Student: This site on a halobacterial output domain-containing protein from Natronococcus mixes greasy side chains with exposed charges. How can an antibody Fv cover the first without burying the second unpaired?

The target: MDPKFPIRRTEKDKSATVEVVKAVATIRDIPLEELPPLYYTIDTDALDTLVETKDNIIVRFEYQGFEVRVKPDEICLKEQ

The starting design: VH: EVQLVESGGGLVQPGGSLRLSCAASGFTISSYGMTWVRQAPGKGLEWVSVIWPDGSTYYADSVKGRFTISRHNSKNTLFLQMNSLRAEDTAVYYCARDDRLYGMLVWGQGTTVTVSS VL: DIQMTQSPSSLSASVGDRVTITCRASQSVRYLLNWYQQKPGKAPKLLIFAADLLKTGAPSRFSGSGSGTDFTLTISSLQPEDFATYYCQQSYNPKSLTFGQGTKLEIK

Predicted starting complex, target first:
């Protein structure tokens, strides 16, 4: 079973990096700071820059047992 | 349980050398940013140095060329080699794990370095 | 380096007061600003990370705000255990993890 968790990006003063980590922490029901830092998985500055400056981009990576897809207006998590 | 324990502080003359150690338990040191932060008596916190997982190292201007940060991954231990010590290096030295987004979440208890004639 | 300047350098306040401490960065650090609490003889403790995210277990009377260059730490109703020194620190530049000079909060 591959559940999908679409989350709209609504925090204008926060980055996709923060939103990904918050989403995973929420699903796992653990404190945010207990997750391994995302920047060990992907260049988080590059991720944030791409998503903030381009309209037609999808960044896909694996983090904490999820396939993560990040778009300018949405984050999708698929548990693996 | 995640823990950092510093050791190696002491009294040293100006111009001397000292090596600090920080033993980590409960996590793999090479997977995280590891940093040294010092505090002179009665003063604020001063960042000293960081080593990142990819092995890159950075230093505060006040210690560049004199201090070297390193780690021994099989011993899970962080080091700070301090050469050409000056009176202004007198401080409590803390090691800390830096998680960037989460800041310096884990700190040791500190070890005291005194540089005096 | 990104210089971090706290205001005030020291502050006297009474239990129950609302306290505000500010931190200004010499250039934008976006949201990568942390706050630490330090009591005498102890290592610092992380209080707030990413500008406004309260560390788990920290009292809810603490809050952070701001982005870019201007940040604020607020204690809504000061308690006796809150008398300490507070530091801001930026994580934006991974090559220099600079601290503010500190704000000492004392009992009036």
């Amino acid at each position: 079973m591959d559940p999908k968790f679409p989350i709209r990006r609504t925090e204008k003063d926060k980055s996709a990096t923060v939103e990904v980590v918050k989403a995973v922490a929420t699903i796992r029901d653990i404190p945010l700071e207990e997750l391994p830092p995302l920047y060990y998985t992907i260049d988080t500055d590059a991720l944030d820059t791409l998503v903030e400056t381009k309209d037609n981009i999808i960044v896909r990576f694996e983090y904490q047992g999820f396939e993560v897809r990040v778009k300018p207006d949405e984050i999708c998590l698929k548990e693996q | 349980e995640v823990q950092l324990v510093e050791s190696g502080g002491g009294l040293v003359q100006p111009g001397g050398s000292l090596r600090l150690s920080c033993a980590a338990s409960g996590f793999t040191i090479s997977s995280y940013g590891m940093t040294w932060v010092r505090q002179a008596p009665g003063k604020g916190l001063e960042w000293v140095s960081v080593i990142w997982p990819d092995g890159s190292t950075y230093y505060a201007d006040s210690v560049k060329g004199r201090f070297t940060i390193s780690r021994h991954n099989s011993k899970n231990t962080l080091f700070l080699q301090m050469n050409s010590l000056r009176a202004e290096d007198t401080a409590v030295y803390y090691c800390a794990r830096d998680d960037r987004l989460y800041g310096m979440l884990v700190w040791g208890q500190g070890t005291t370095v005194t540089v005096s004639s | 380096d990104i210089q971090m300047t706290q205001s005030p350098s020291s502050l006297s306040a009474s239990v129950g007061d609302r306290v505000t401490i500010t931190c200004r960065a010499s250039q934008s650090v976006r949201y990568l600003l942390n706050w630490y609490q330090q009591k005498p003889g102890k290592a610092p403790k992380l209080l707030i990370f990413a500008a406004d995210l309260l560390k788990t277990g920290a009292p809810s009377r603490f809050s952070g705000s701001g982005s870019g260059t201007d940040f604020t730490l607020t204690i809504s109703s000061l308690q006796p255990e809150d008398f300490a020194t507070y530091y801001c620190q930026q994580s934006y530049n991974p090559k220099s993890l600079t601290f503010g000079q500190g704000t000492k909060l004392e009992i009036k």

Tutor: By matching each patch separately. Structures and outcomes here are all computed, with no experiment behind them. Numbering runs sequentially along each chain, and residues without a VH or VL label are the target's.

Student: Do VH D98A, VH D99M and VL T56K together undermine what the starting design does well?

Tutor: Yes, predicted binding falls sharply, and no reliable pose emerges. Originally, the CDR-H3 aspartates graze Tyr40 and rest on Pro37, respectively, while VL Thr56 in CDR-L2 hydrogen-bonds to Glu33. Lysine might seem a natural partner for glutamate, but three simultaneous mutations obscure its effect. The start remains our working design.

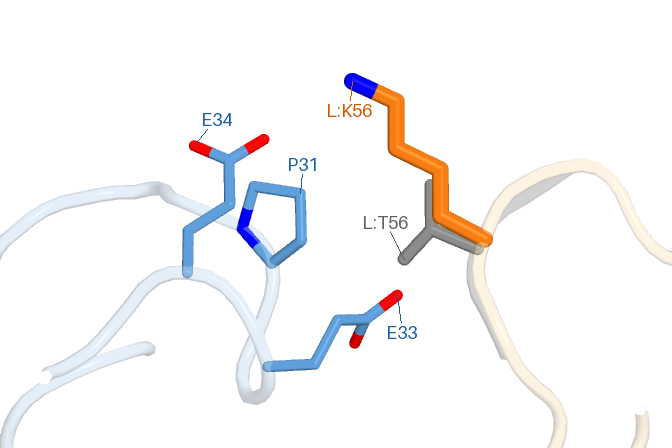
VL T56K is overlaid on the earlier pose near Pro31, Glu33 and Glu34, with the old side chain gray, the new orange and target residues blue. In every panel, a dashed line is a polar contact in that particular model; the discussion ignores those that don't recur across predictions.

Student: Is VH R100N harmful or helpful?

Tutor: Very harmful, the prediction says, leaving no dependable pose. This CDR-H3 arginine lies against Tyr39 and forms a salt bridge with Asp45. Short, neutral asparagine probably lacks the reach and charge to replace it.

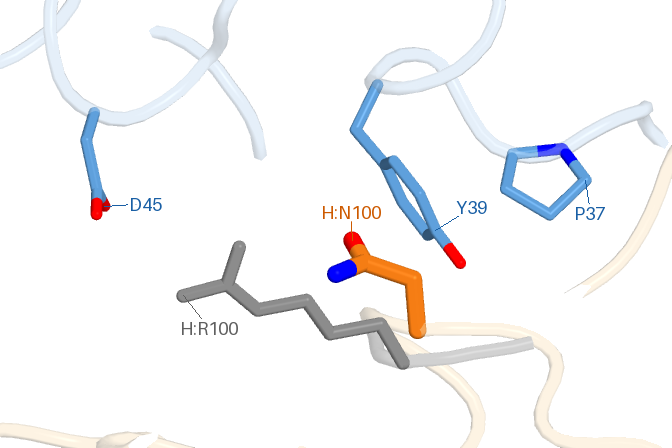
VH R100N is shown with Pro37, Tyr39 and Asp45.

Student: Is binding worse or better with VH L101A and VL F49M?

Tutor: Far worse in the model, which cannot place the binder with confidence. VH Leu101 covers Val21, and the framework residue VL Phe49 covers Leu32 and Glu33. Lost nonpolar packing is a plausible cause, though neither mutation is tested alone.

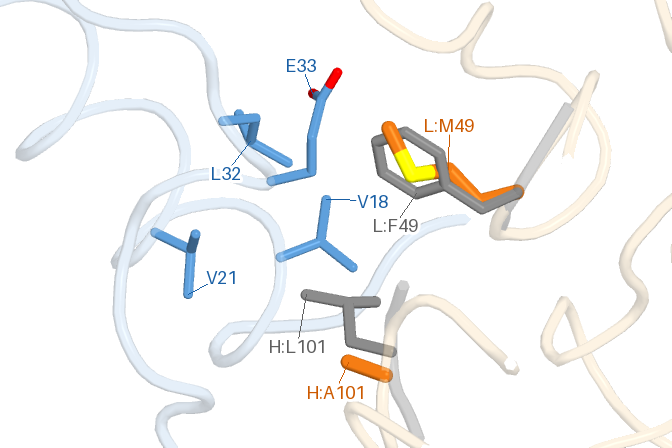
VL F49M and VH L101A are overlaid on the earlier pose beside Val18, Val21, Leu32 and Glu33.

Student: Following VL Y31E, how does the binder compare with the working design?

Tutor: It is predicted to bind comparably, so we keep tyrosine. In CDR-L1, glutamate gives up the ring's packing on Lys14 and Ser15 but retains the Ser15 hydrogen bond and the Val18 contact. The ring seems dispensable.

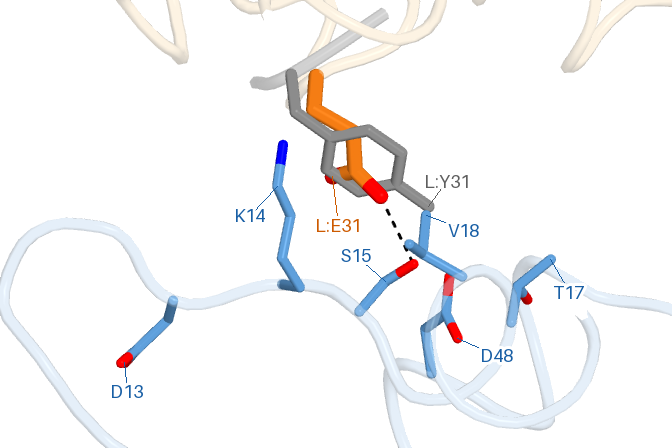
VL Y31E is shown with Lys14, Ser15, Val18 and Asp48.

Student: Does the variant with VL Y31F and VL D52N bind less well?

Tutor: No, just as well by prediction, and neither is adopted. Phenylalanine still lies on Ser15 and Val18 but has no hydroxyl to bond with, and asparagine loses the CDR-L2 salt bridge to Lys14. A new bridge from VL Arg30 to Asp48 may compensate.

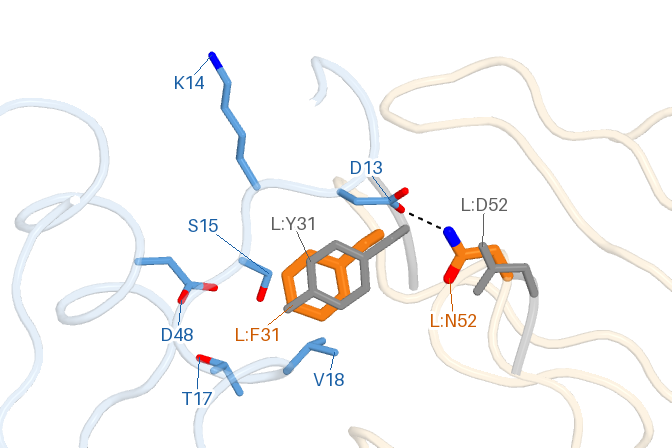
VL Y31F and VL D52N are shown with Lys14, Ser15, Val18 and Asp48.

Student: Would a variant with VH Y32K and VL D52W bind less well?

Tutor: Yes, far less well is the expectation, and its pose is uncertain. It removes both a CDR-H1 ring resting on Pro37 and the acid paired with Lys14. The previous variant tolerates losing that acid, so the missing ring or the added lysine or tryptophan is more suspect.

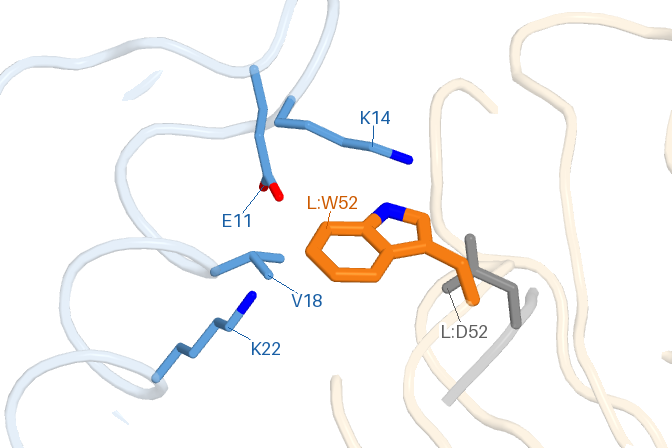
VL D52W is shown with Glu11, Lys14, Val18 and Lys22.

Student: Does VL L53I undermine the working design?

Tutor: No, it improves predicted binding and becomes the working design. In CDR-L2, leucine leans on Lys22, whereas isoleucine only brushes Val18, Lys22 and Leu32. Such light contacts do not explain the gain.

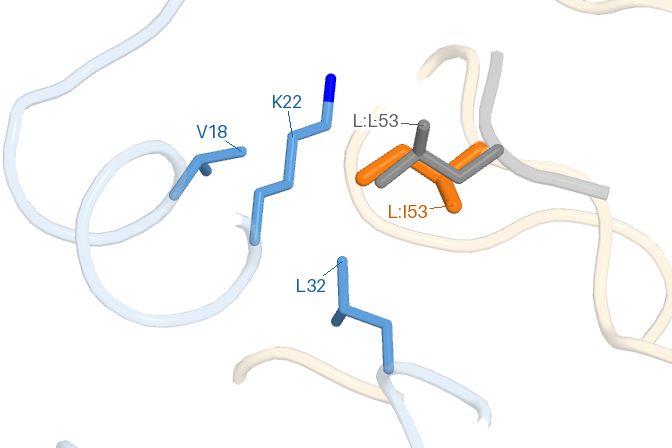
VL L53I is shown with Val18, Lys22 and Leu32.

Student: Are VH P53N and VL T56Y harmful or helpful?

Tutor: Neither, apparently: computed binding holds level, and we leave both out. Asparagine in CDR-H2 meets Tyr40 as proline does. Tyrosine keeps the Pro31 contact and the backbone hydrogen bond to Glu33, so threonine's additional bond to that glutamate looks optional.

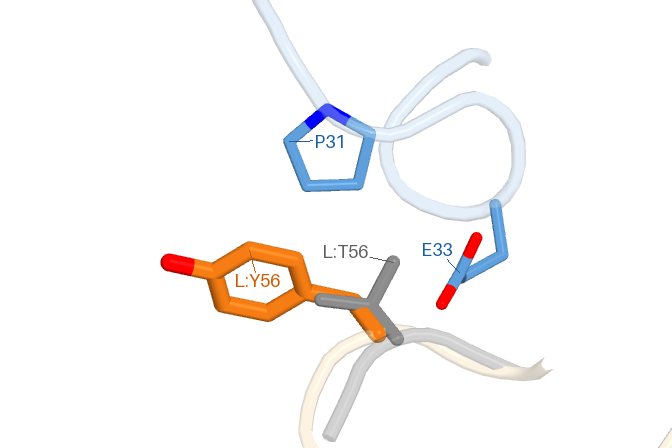
VL T56Y is shown with Pro31 and Glu33.

Student: Is binding worse or better with VH L105A, VL F49D and VL I53L?

Tutor: Much worse, as modelled, with no trustworthy pose. Besides reversing the isoleucine gain, this shortens a CDR-H3 leucine lying against Glu33 and replaces the ring over Leu32 and Glu33 with an acid. Charge repulsion and lost packing could both contribute.

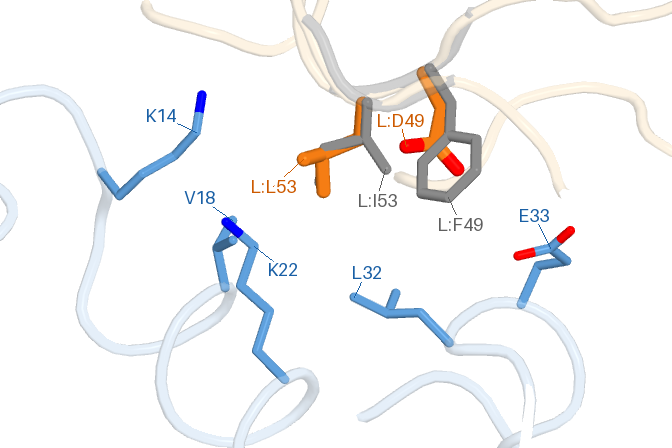
VL I53L and VL F49D are overlaid on the earlier pose near Val18, Lys22, Leu32 and Glu33.

Student: Following VH L101M and VL D52W, how does the binder compare?

Tutor: It is predicted to bind worse. Methionine reaches Val18 as well as Val21, and tryptophan trades the Lys14 salt bridge for packing on Lys14 and Lys22. Meanwhile, VH Asp98 loses a backbone hydrogen bond to Tyr40 and VH Asp99 leaves Pro37. Added packing in one place may unsettle another.

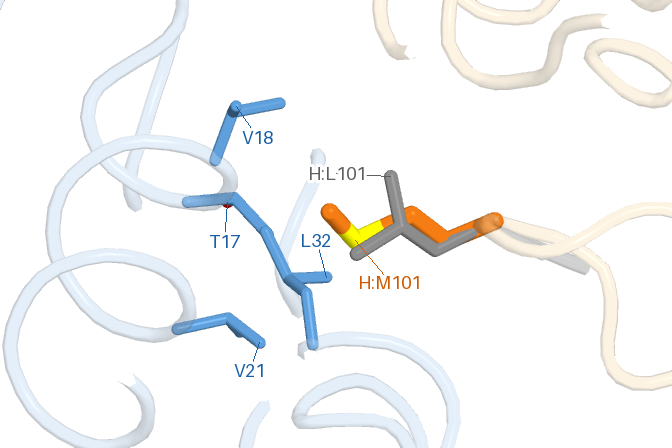
VH L101M is shown with Thr17, Val18, Val21 and Leu32.

Student: Does the variant with VH D99V, VL Y31D and VL I53W bind less well?

Tutor: No, it binds better in the prediction, and all three carry forward. Valine keeps the Pro37 contact without a charge. Aspartate touches Lys14 and Val18 and bonds to the Ser15 backbone, though tyrosine's bond to Asp48 goes. Tryptophan spreads across Lys22, Ala25 and Leu32, a largely nonpolar surface that should suit its broad ring.

The pose also shifts: VH Ser31 takes over backbone bonding to Tyr40, and VL Ser28 bonds to Asp13. No single mutation can claim the credit.

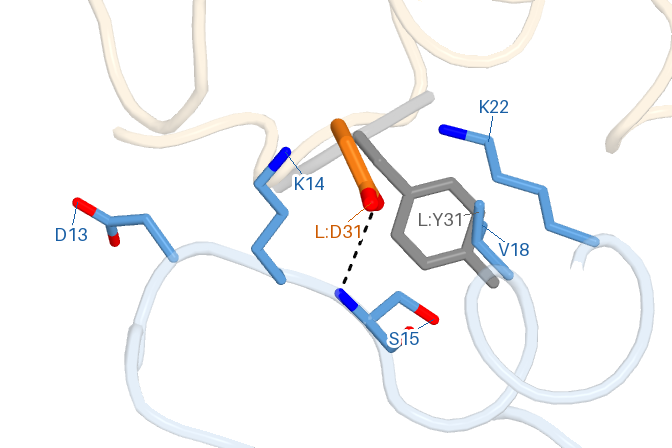
VL Y31D is shown near Lys14, Ser15 and Val18, with the old binder overlaid on the new pose.

Student: Would a variant with VL L32Y and VL T56Q bind less well?

Tutor: No, about as well in the model, so the working design stays. The CDR-L1 tyrosine keeps leucine's Val18 contact and adds a hydrogen bond to Asp48. Glutamine touches Pro31 but retains only the backbone bond to Glu33. Gains and losses may cancel.

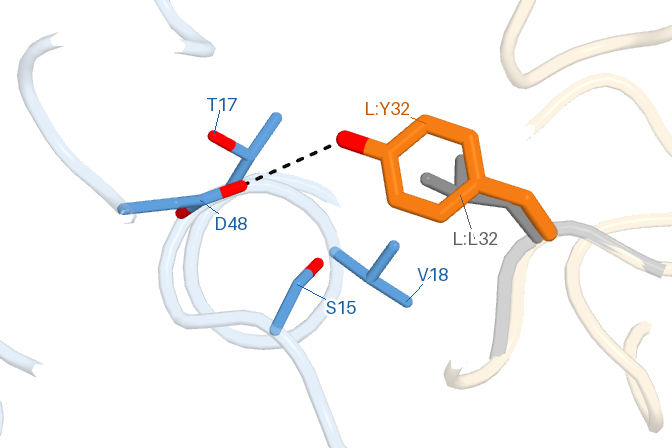
VL L32Y is shown with Ser15, Thr17, Val18 and Asp48.

Student: Does VL K55S undermine the working design?

Tutor: Yes, it weakens predicted binding. Either residue at this CDR-L2 position only skims Glu33, so contacts offer no explanation. Lysine's positive charge might help from a distance.

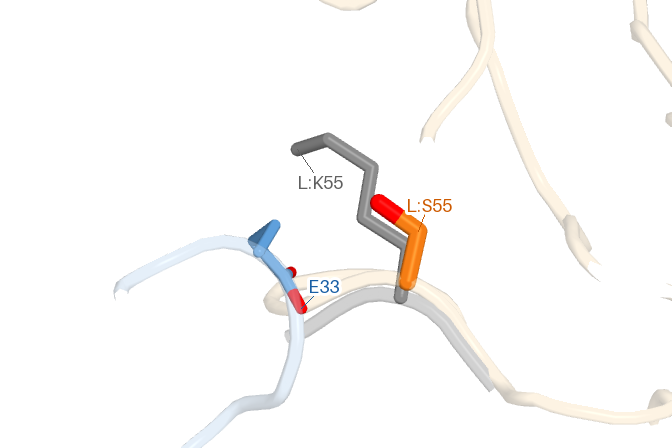
VL K55S is shown with Glu33.

Student: Are VH R100T and VL F49M harmful or helpful?

Tutor: Harmful together, the model suggests. Methionine preserves the packing on Leu32 and Glu33, while threonine touches Tyr39 but forfeits the Asp45 salt bridge. Given the earlier result with asparagine, the missing arginine is the likelier cause.

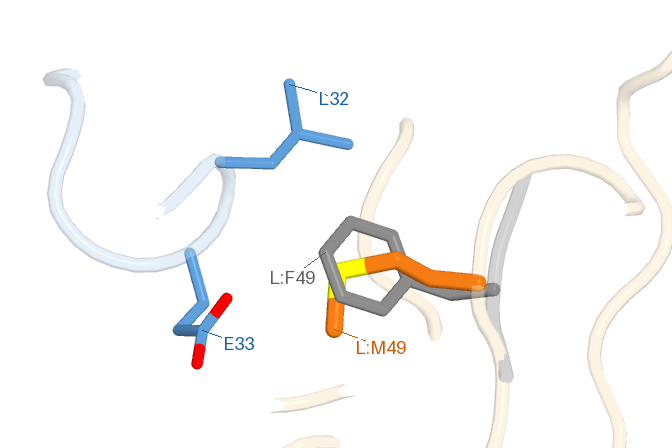
VL F49M is shown with Leu32 and Glu33.

Student: Is binding worse or better with VL A50D?

Tutor: Worse, as computed. This CDR-L2 position keeps its backbone hydrogen bond to Lys22, but the aspartate now presses against Val18. Stripping water from a carboxylate beside a nonpolar side chain probably costs more than the contact returns.

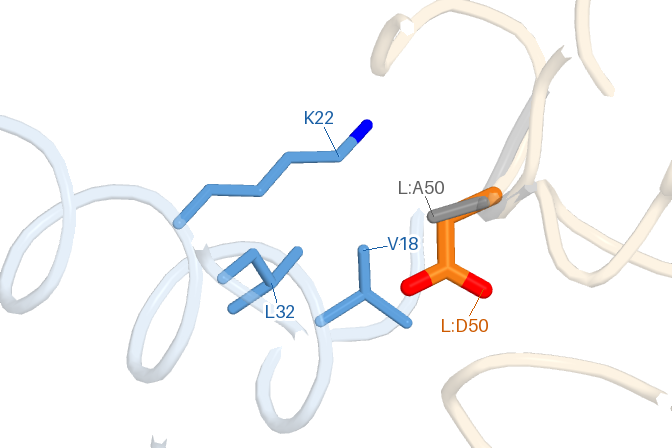
VL A50D is shown with Val18, Lys22 and Leu32.

Student: Following VH G33M and VL F49M, how does the binder compare?

Tutor: It is predicted to bind better, and both join the working design. In CDR-H1, methionine grazes Tyr39 where glycine makes no lasting contact. VL Met49 covers Leu32 and Glu33 as phenylalanine does, while VH Tyr102 gains packing on Leu35 and VL Thr56 on Pro31. The fit may be snugger, but we cannot apportion the gain. It does suggest that VL F49M alone does not account for the earlier losses.

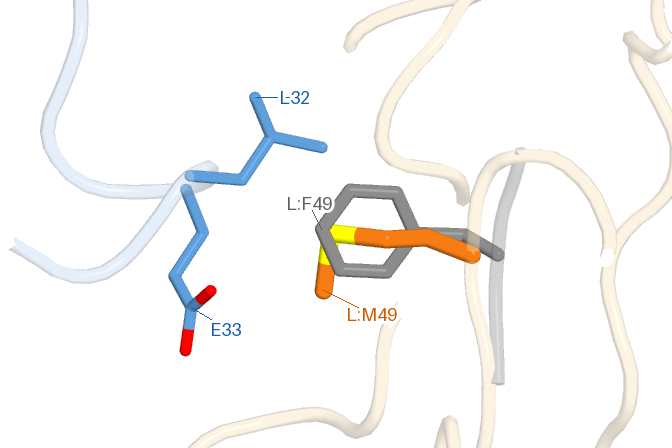
VL F49M is shown beside Leu32 and Glu33.

Student: Does the variant with VH Y102V, VL D31L and VL L32I bind less well?

Tutor: Yes, less well by prediction. The CDR-H3 tyrosine spans Leu32, Glu33 and Leu35 and bonds to the Leu35 backbone, whereas valine reaches only Glu33. VL Leu31 keeps Val18 but loses Lys14 and the Ser15 bond, and VL Ile32 scarcely meets Val18. Any of these losses could matter.

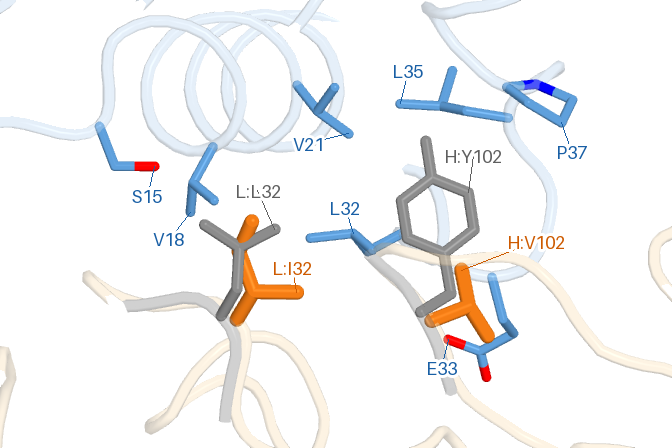
VH Y102V and VL L32I are shown with Val18, Leu32, Glu33 and Leu35.

Student: Which design comes out best overall?

Tutor: The one carrying VH G33M and D99V with VL Y31D, F49M and L53W. It has a confidently modelled interface and is predicted to bind far better than the start.

Its sequence: VH: EVQLVESGGGLVQPGGSLRLSCAASGFTISSYMMTWVRQAPGKGLEWVSVIWPDGSTYYADSVKGRFTISRHNSKNTLFLQMNSLRAEDTAVYYCARDVRLYGMLVWGQGTTVTVSS VL: DIQMTQSPSSLSASVGDRVTITCRASQSVRDLLNWYQQKPGKAPKLLIMAADWLKTGAPSRFSGSGSGTDFTLTISSLQPEDFATYYCQQSYNPKSLTFGQGTKLEIK

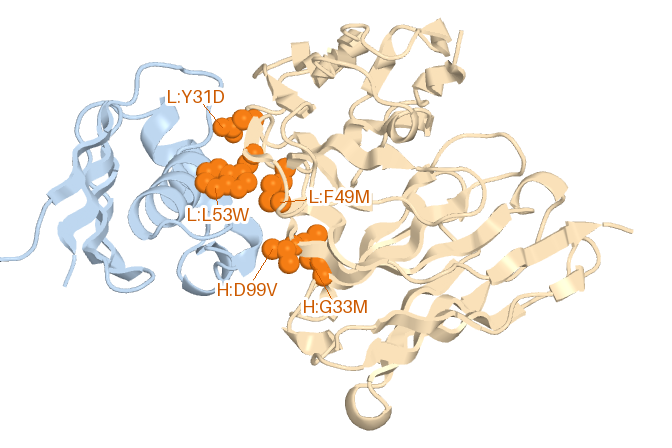
The whole final complex has the target in pale blue, the binder in pale orange and side chains that differ from the start as orange spheres.

Student: So what does this target want from a binder?

Tutor: The predictions favor a nonpolar center with paired charges around it. VH Tyr102 and VL Trp53 lay large rings over the surface around Leu32, supported by VL Met49 and by VH Leu105 against Glu33. VH Leu101 and VL Leu32 cover Val18, and VH Val99 covers Pro37.

Among the charges, they most clearly favor VH Arg100 facing Asp45 and VL Lys55 near Glu33. The best model also pairs VL Arg30 with Glu52 and VL Asp52 with Lys22. VL positions 31 and 56 accept several side chains.

They disfavor an acid at VL position 50. With less certainty, since these mutations come in combinations, they also disfavor an acid at VL 49, tryptophan at VL 52, and shrinking the CDR-H3 side chains that fill the center.